# Minibinder mutations against UPF0235 protein BJ993_003877

The target is UPF0235 protein BJ993_003877 from Nocardioidaceae.

Target sequence: MEIEPDQPWWRPEQGSTTTWLLSVRVQPGASRTGVAGPTGPEGAELKVRLASPPVDGRANEELVRWLARELGVPRSAVTLVRGQTSRSKQLRIDTTNRRS

Starting binder, the first reference: SALLDDAYFEKRAQYARIGVTPALLARYDELSRRNAAFFAEQDRRVESGEFDYDDYFRQLEALDAEFDELYRGMGPYVRRDREREAAARGRRRQ

Backbone model:
């Protein structure tokens, strides 16, 4: 998975050269976690299917774990900053220690 | 209640501010309530051992298709708002 700064779901965090904001909309309860394409007005969010139960807070853990793996960053580099209980979520991604 | 959350209210206010029509806002409200009710019912089915993955995905995909149609309808208002912002920034720089 690549950071694509021209896509509307990626945005550089103000005041940083290594930190990005990612906007997603989640679909929990999938058999496999993966990207499902753009969603939201003007494609402002990336739809992500999550292999987690439809209930409980495990969706956030699965999303963070999966993103860290896909982006090649430590798990501590992925922070859920908005949308703890929402399908629409925003995450901060620190690319300082990203594996290329 | 647990049916609608802060993210819904925040997005609804944003859509209203940029001029999304009352009809589109009403549709957004309806779909948001249906989405919340859908997940509440699925929670109940998991807890009671009645959850059916195929039925769950069928209903979720149908619901999200309705959201995607609504989002397409909102597109012109989002674009118009971006254009107004750009024009306003141009005037302030003079």

All structures here are computed, so every effect on binding is a prediction and not a measurement.

## 1. D64E

Binder D64, in helix 3, forms salt bridges with target K47 and R87. On changing it to glutamate, predicted affinity falls sharply. The mutant cannot be placed reliably on the target. Since the charge is unchanged, the longer side chain may fit poorly between these basic residues.

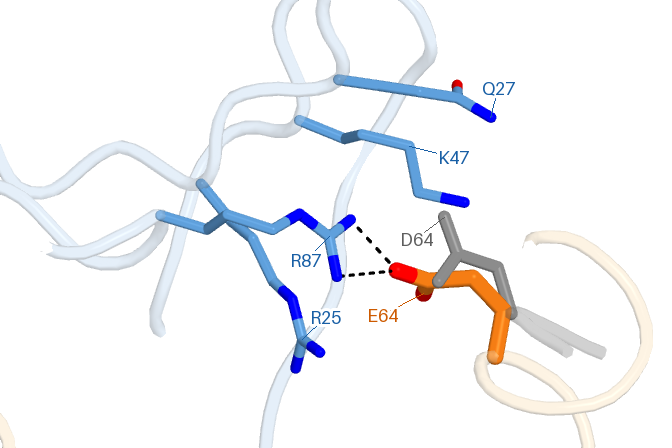
D64E with target R25, Q27, K47 and R87; the old side chain is gray, the new one orange and the target residues blue. In every panel, a dashed line is a polar contact in that particular model; the text follows the consensus of the predictions, so the two can differ.

## 2. R79K

Lysine replaces binder R79, which lies against target E42 and forms a salt bridge with it from helix 3. The mutant comes out behind in the prediction. Its binding geometry is uncertain, but arginine's broad guanidinium group may engage E42 better than lysine's amine.

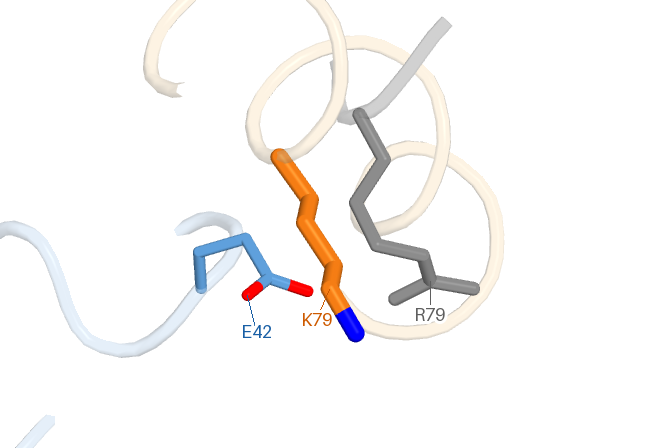
R79K beside target E42.

## 3. N35S

In binder helix 2, N35 hydrogen-bonds to target R87. Shortening it to serine is computed to be favorable, and this mutant becomes the reference.

S35 only grazes R87. Elsewhere, binder D5 now rests on target G83 and hydrogen-bonds to the backbone of Q84 and T85. Binder E10 loses its salt bridge to target R82, and binder D68 its hydrogen bond to target T39. The smaller residue may let the binder settle differently, bringing D5 onto the target loop.

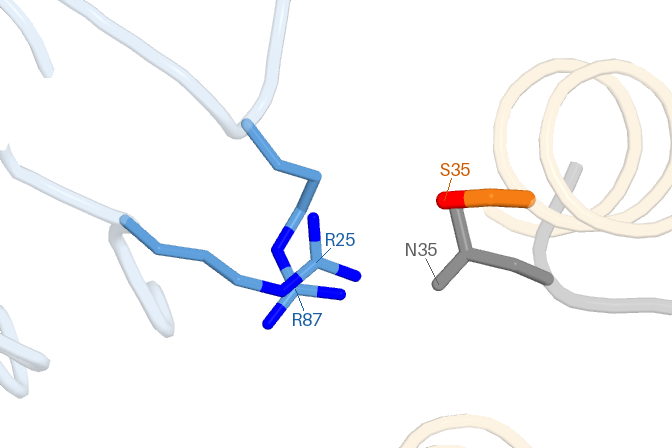
N35S with target R25 and R87.

## 4. Y15F

This mutation removes the hydroxyl from binder Y15, a helix 1 residue resting on target P41. It is predicted to be very damaging. No dependable model of the complex emerges, and the earlier packing contact does not explain why the hydroxyl matters.

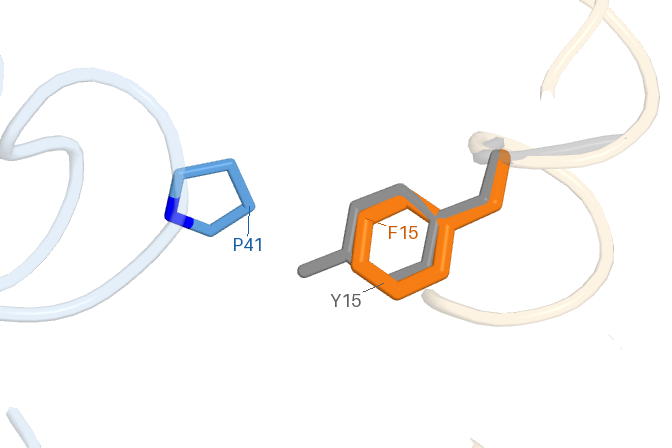
Y15F near target P41, with the mutant overlaid on the earlier design's pose.

## 5. K11M

Binder K11, in helix 1, forms a salt bridge with target E45. With methionine in its place, the mutant comes out far behind in the prediction. Its position on the target is unresolved. Methionine offers similar length without the charge, so the lost ion pair is a plausible cause.

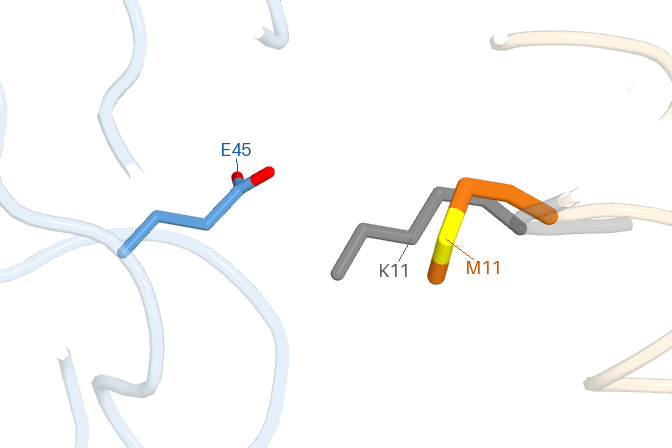
K11M beside target E45.

## 6. L3A

Alanine replaces L3, which sits in the binder's N-terminal loop and only brushes target T85. Predicted affinity falls steeply.

A3 has no lasting target contact. Binder E10 regains its salt bridge to target R82, but binder A7 leaves that arginine, and binder D5 loses its contacts with target G83 and Q84. Leucine probably acts indirectly, holding the start of the binder in position.

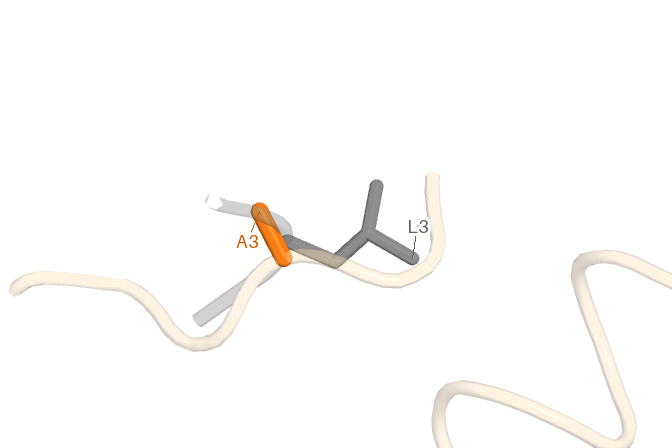
L3A, with no target residue near enough to draw.

## 7. E10W

Binder E10, in helix 1, lies against target R82 without a salt bridge in the current reference. Predicted affinity rises when it becomes tryptophan, and the mutation is carried forward with N35S.

W10 lies against the same arginine. An aromatic ring can suit an arginine's flat face, but removing the glutamate could also be what helps. The contacts do not distinguish these explanations.

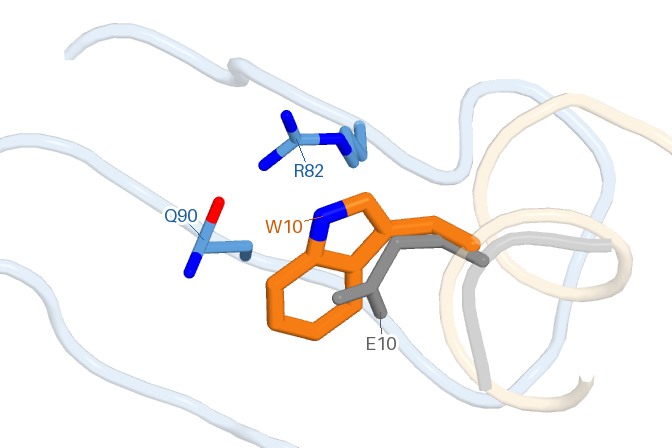
E10W with target R82 and Q90.

## 8. V46L

Binder V46, in helix 2, makes a nonpolar contact with target V55. Leucine here is predicted to be tolerated, with no gain, so the reference stays. L46 only skims target P53, P54 and V55, while binder F39 gains contact with target P54 and binder Y56 with target P28. These shifts may offset one another.

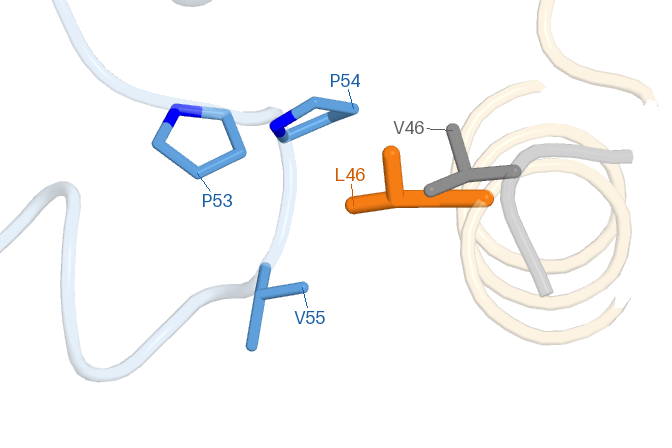
V46L with target P53, P54 and V55.

## 9. D43S

Serine replaces binder D43, a helix 2 residue that sits against target V55. The mutant comes out ahead in the prediction and becomes the reference.

S43 makes only glancing contact with target P54 and V55. Binder F39 now reaches P54, and binder V46 reaches P53 and P54, although binder D64 loses its salt bridge to target K47. Removing a carboxylate beside this nonpolar loop probably lowers the cost of shedding water and lets neighboring residues close in.

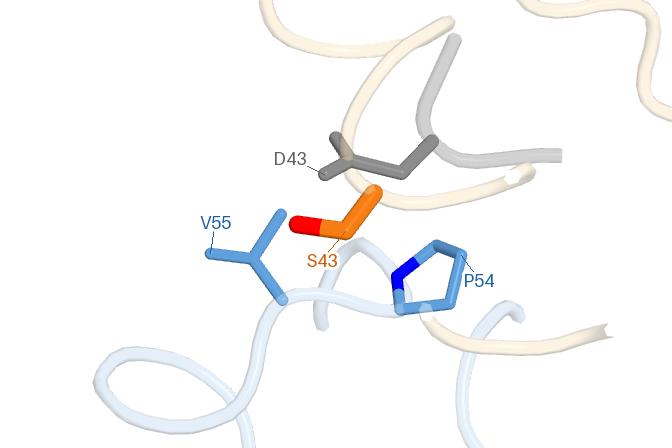
D43S with target P54 and V55.

## 10. K11D

This mutation reverses the charge of binder K11, which both touches target E45 and forms a salt bridge with it. The change is computed to be unfavorable.

D11 just brushes target R82. Binder Y8 picks up target R11, and binder F9 picks up target R82 and G83, but binder D5 loses its hold on target G83 through T85. As with methionine, losing the E45 pairing is a likely cause, and here helix 1 appears to shift.

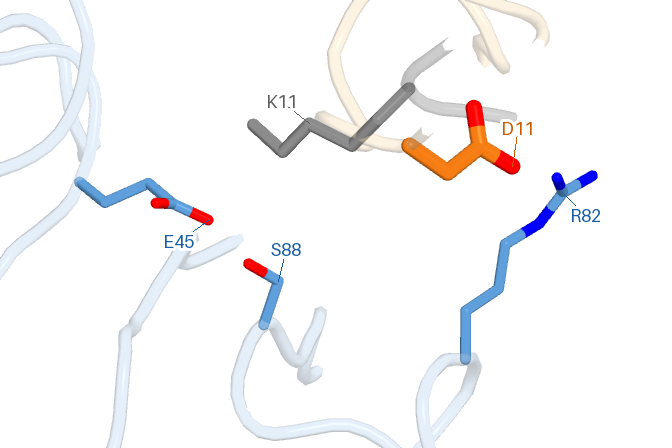
K11D with target E45, R82 and S88.

## 11. D6K

Binder D6, in helix 1, leans on target R82 and hydrogen-bonds to the backbone of G83. Lysine at this position is predicted to be strongly damaging. K6 finds no stable partner, and binder D5 loses contact with target G83 and Q84. Lysine cannot accept a hydrogen bond as aspartate does, and target R82 may repel it.

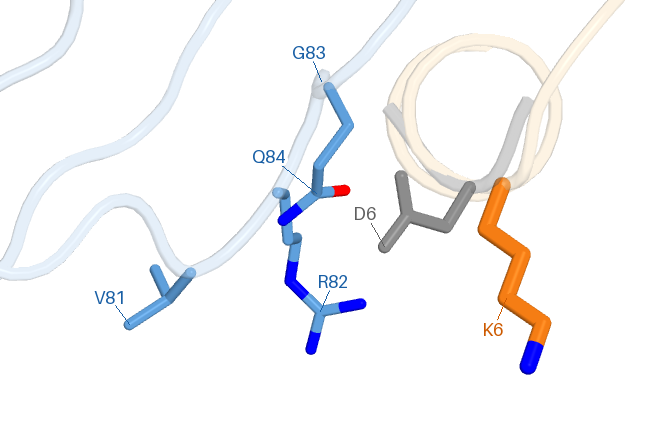
D6K with target V81, R82, G83 and Q84.

## 12. V46W

Tryptophan replaces binder V46, which now spans target P53, P54 and V55. Predicted affinity is about unchanged, and valine stays. W46 covers the same residues, while binder F39 loses target P54 and binder R82 loses target P8. The site seems to accommodate bulk without rewarding it.

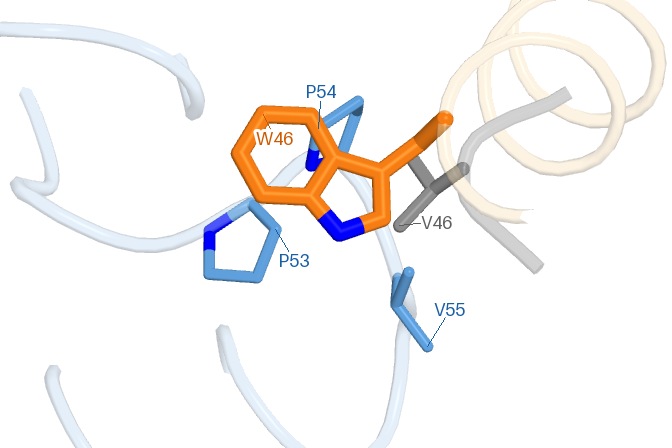
V46W with target P53, P54 and V55.

## 13. W10A

Binder W10, resting on target R82, is cut back to alanine. The mutant comes out level in the prediction, and the reference keeps tryptophan.

A10 still touches target R82, though binder R82 loses contact with target P8. Because alanine does about as well as tryptophan, the earlier gain from E10W probably owes more to removing glutamate than to adding a ring.

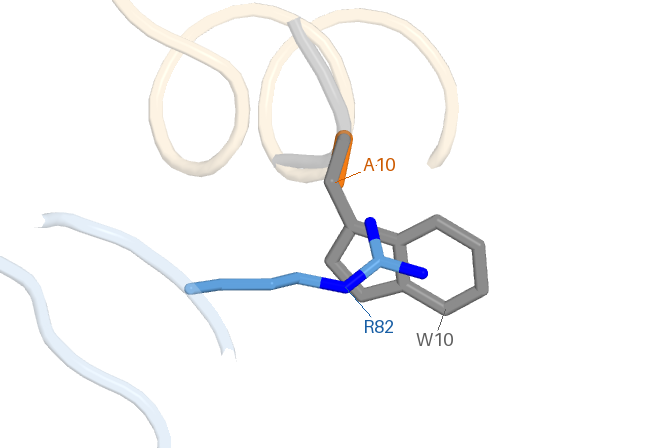
W10A beside target R82.

## 14. F67M

In binder helix 3, F67 lies against target R25. Methionine is predicted to be tolerated but offers no advantage, and it is not kept. M67 makes only slight contact with R25, which suggests that close aromatic packing here contributes little.

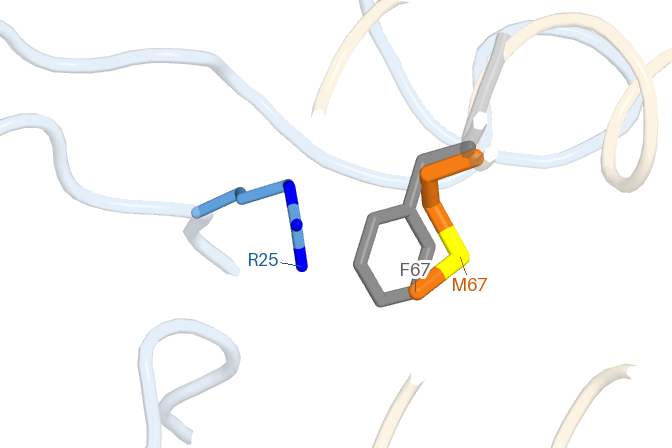
F67M beside target R25.

## 15. S35R

Arginine replaces binder S35, which lightly touches target R87. This is computed to be highly unfavorable.

R35 presses against target R25, bringing positive charges together. Binder D64 recovers its salt bridge to target K47, but binder D5 loses its contacts with target G83 through T85. Repulsion and bulk probably undo the fit that serine allows.

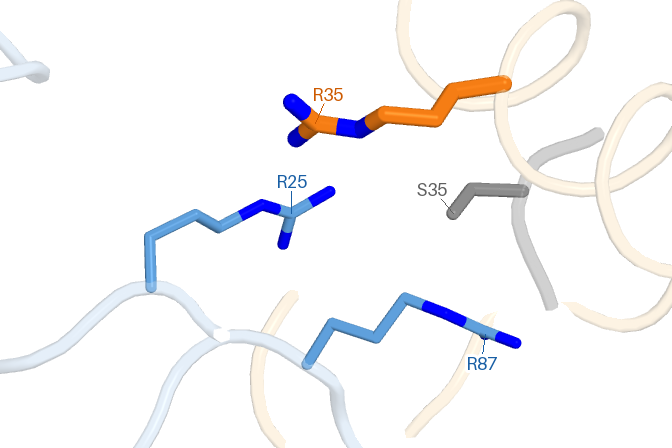
S35R with target R25 and R87.

## 16. A7Q

Binder A7, a helix 1 residue touching target R82, becomes glutamine. Predicted affinity holds roughly steady, and the reference is unchanged.

Q7 hydrogen-bonds to target R82 and S88 and lies against both, as well as G83, S86 and K89. Binder R82 loses target P8. The added contacts may only repay the cost of ordering and dehydrating a flexible polar side chain.

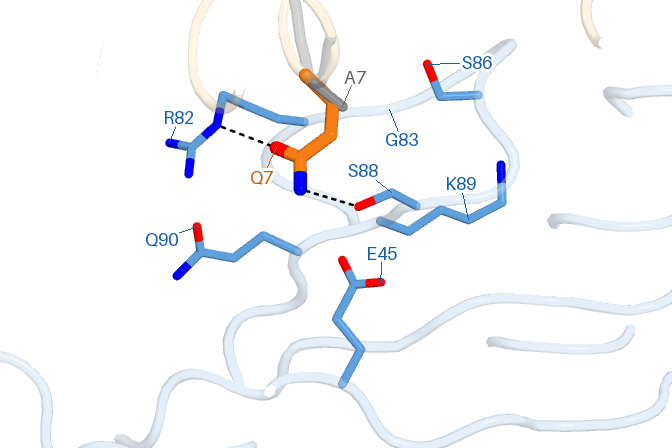
A7Q with target E45, R82, G83, S86, S88, K89 and Q90.

## Final design

The best design is mutant 9, which carries N35S, E10W and D43S. It comes out far ahead of the starting binder in the prediction, and its interface is modeled with confidence.

Final sequence: SALLDDAYFWKRAQYARIGVTPALLARYDELSRRSAAFFAEQSRRVESGEFDYDDYFRQLEALDAEFDELYRGMGPYVRRDREREAAARGRRRQ

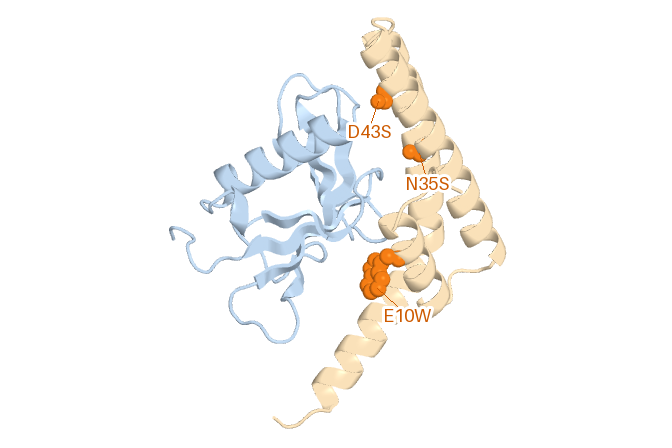
The final complex, with the target pale blue, the binder pale orange and the side chains that differ from the start as orange spheres.

## What this target wants from a binder

Along target R82 through S86, the predictions favor short hydrogen-bond acceptors that reach the backbone, as binder D5 and D6 do. D5 is not mutated, but its contacts weaken in several unfavorable mutants. Binder L3 is preferred over alanine despite its slight direct contact.

The predictions also favor specific charge partners: binder K11 for target E45, binder R79 for target E42, and binder D64 for target R25 and R87. Target P41 is covered by binder Y15, Y71, M74 and V78. The target's P53 to V55 loop takes nonpolar packing from binder F39, V46, F51 and Y56, with a small neutral residue at 43.

Serine is the favored choice tested at binder position 35, and position 10 does as well with alanine as with tryptophan. Positions 7, 46 and 67 accept the alternatives tried without a predicted gain.

The predictions argue against positive charge at binder 6 or 35, acidic residues at 10 or 43, and loss of the lysine at 11. Even conservative mutations deserve caution, since D64E, R79K and Y15F all lower predicted affinity.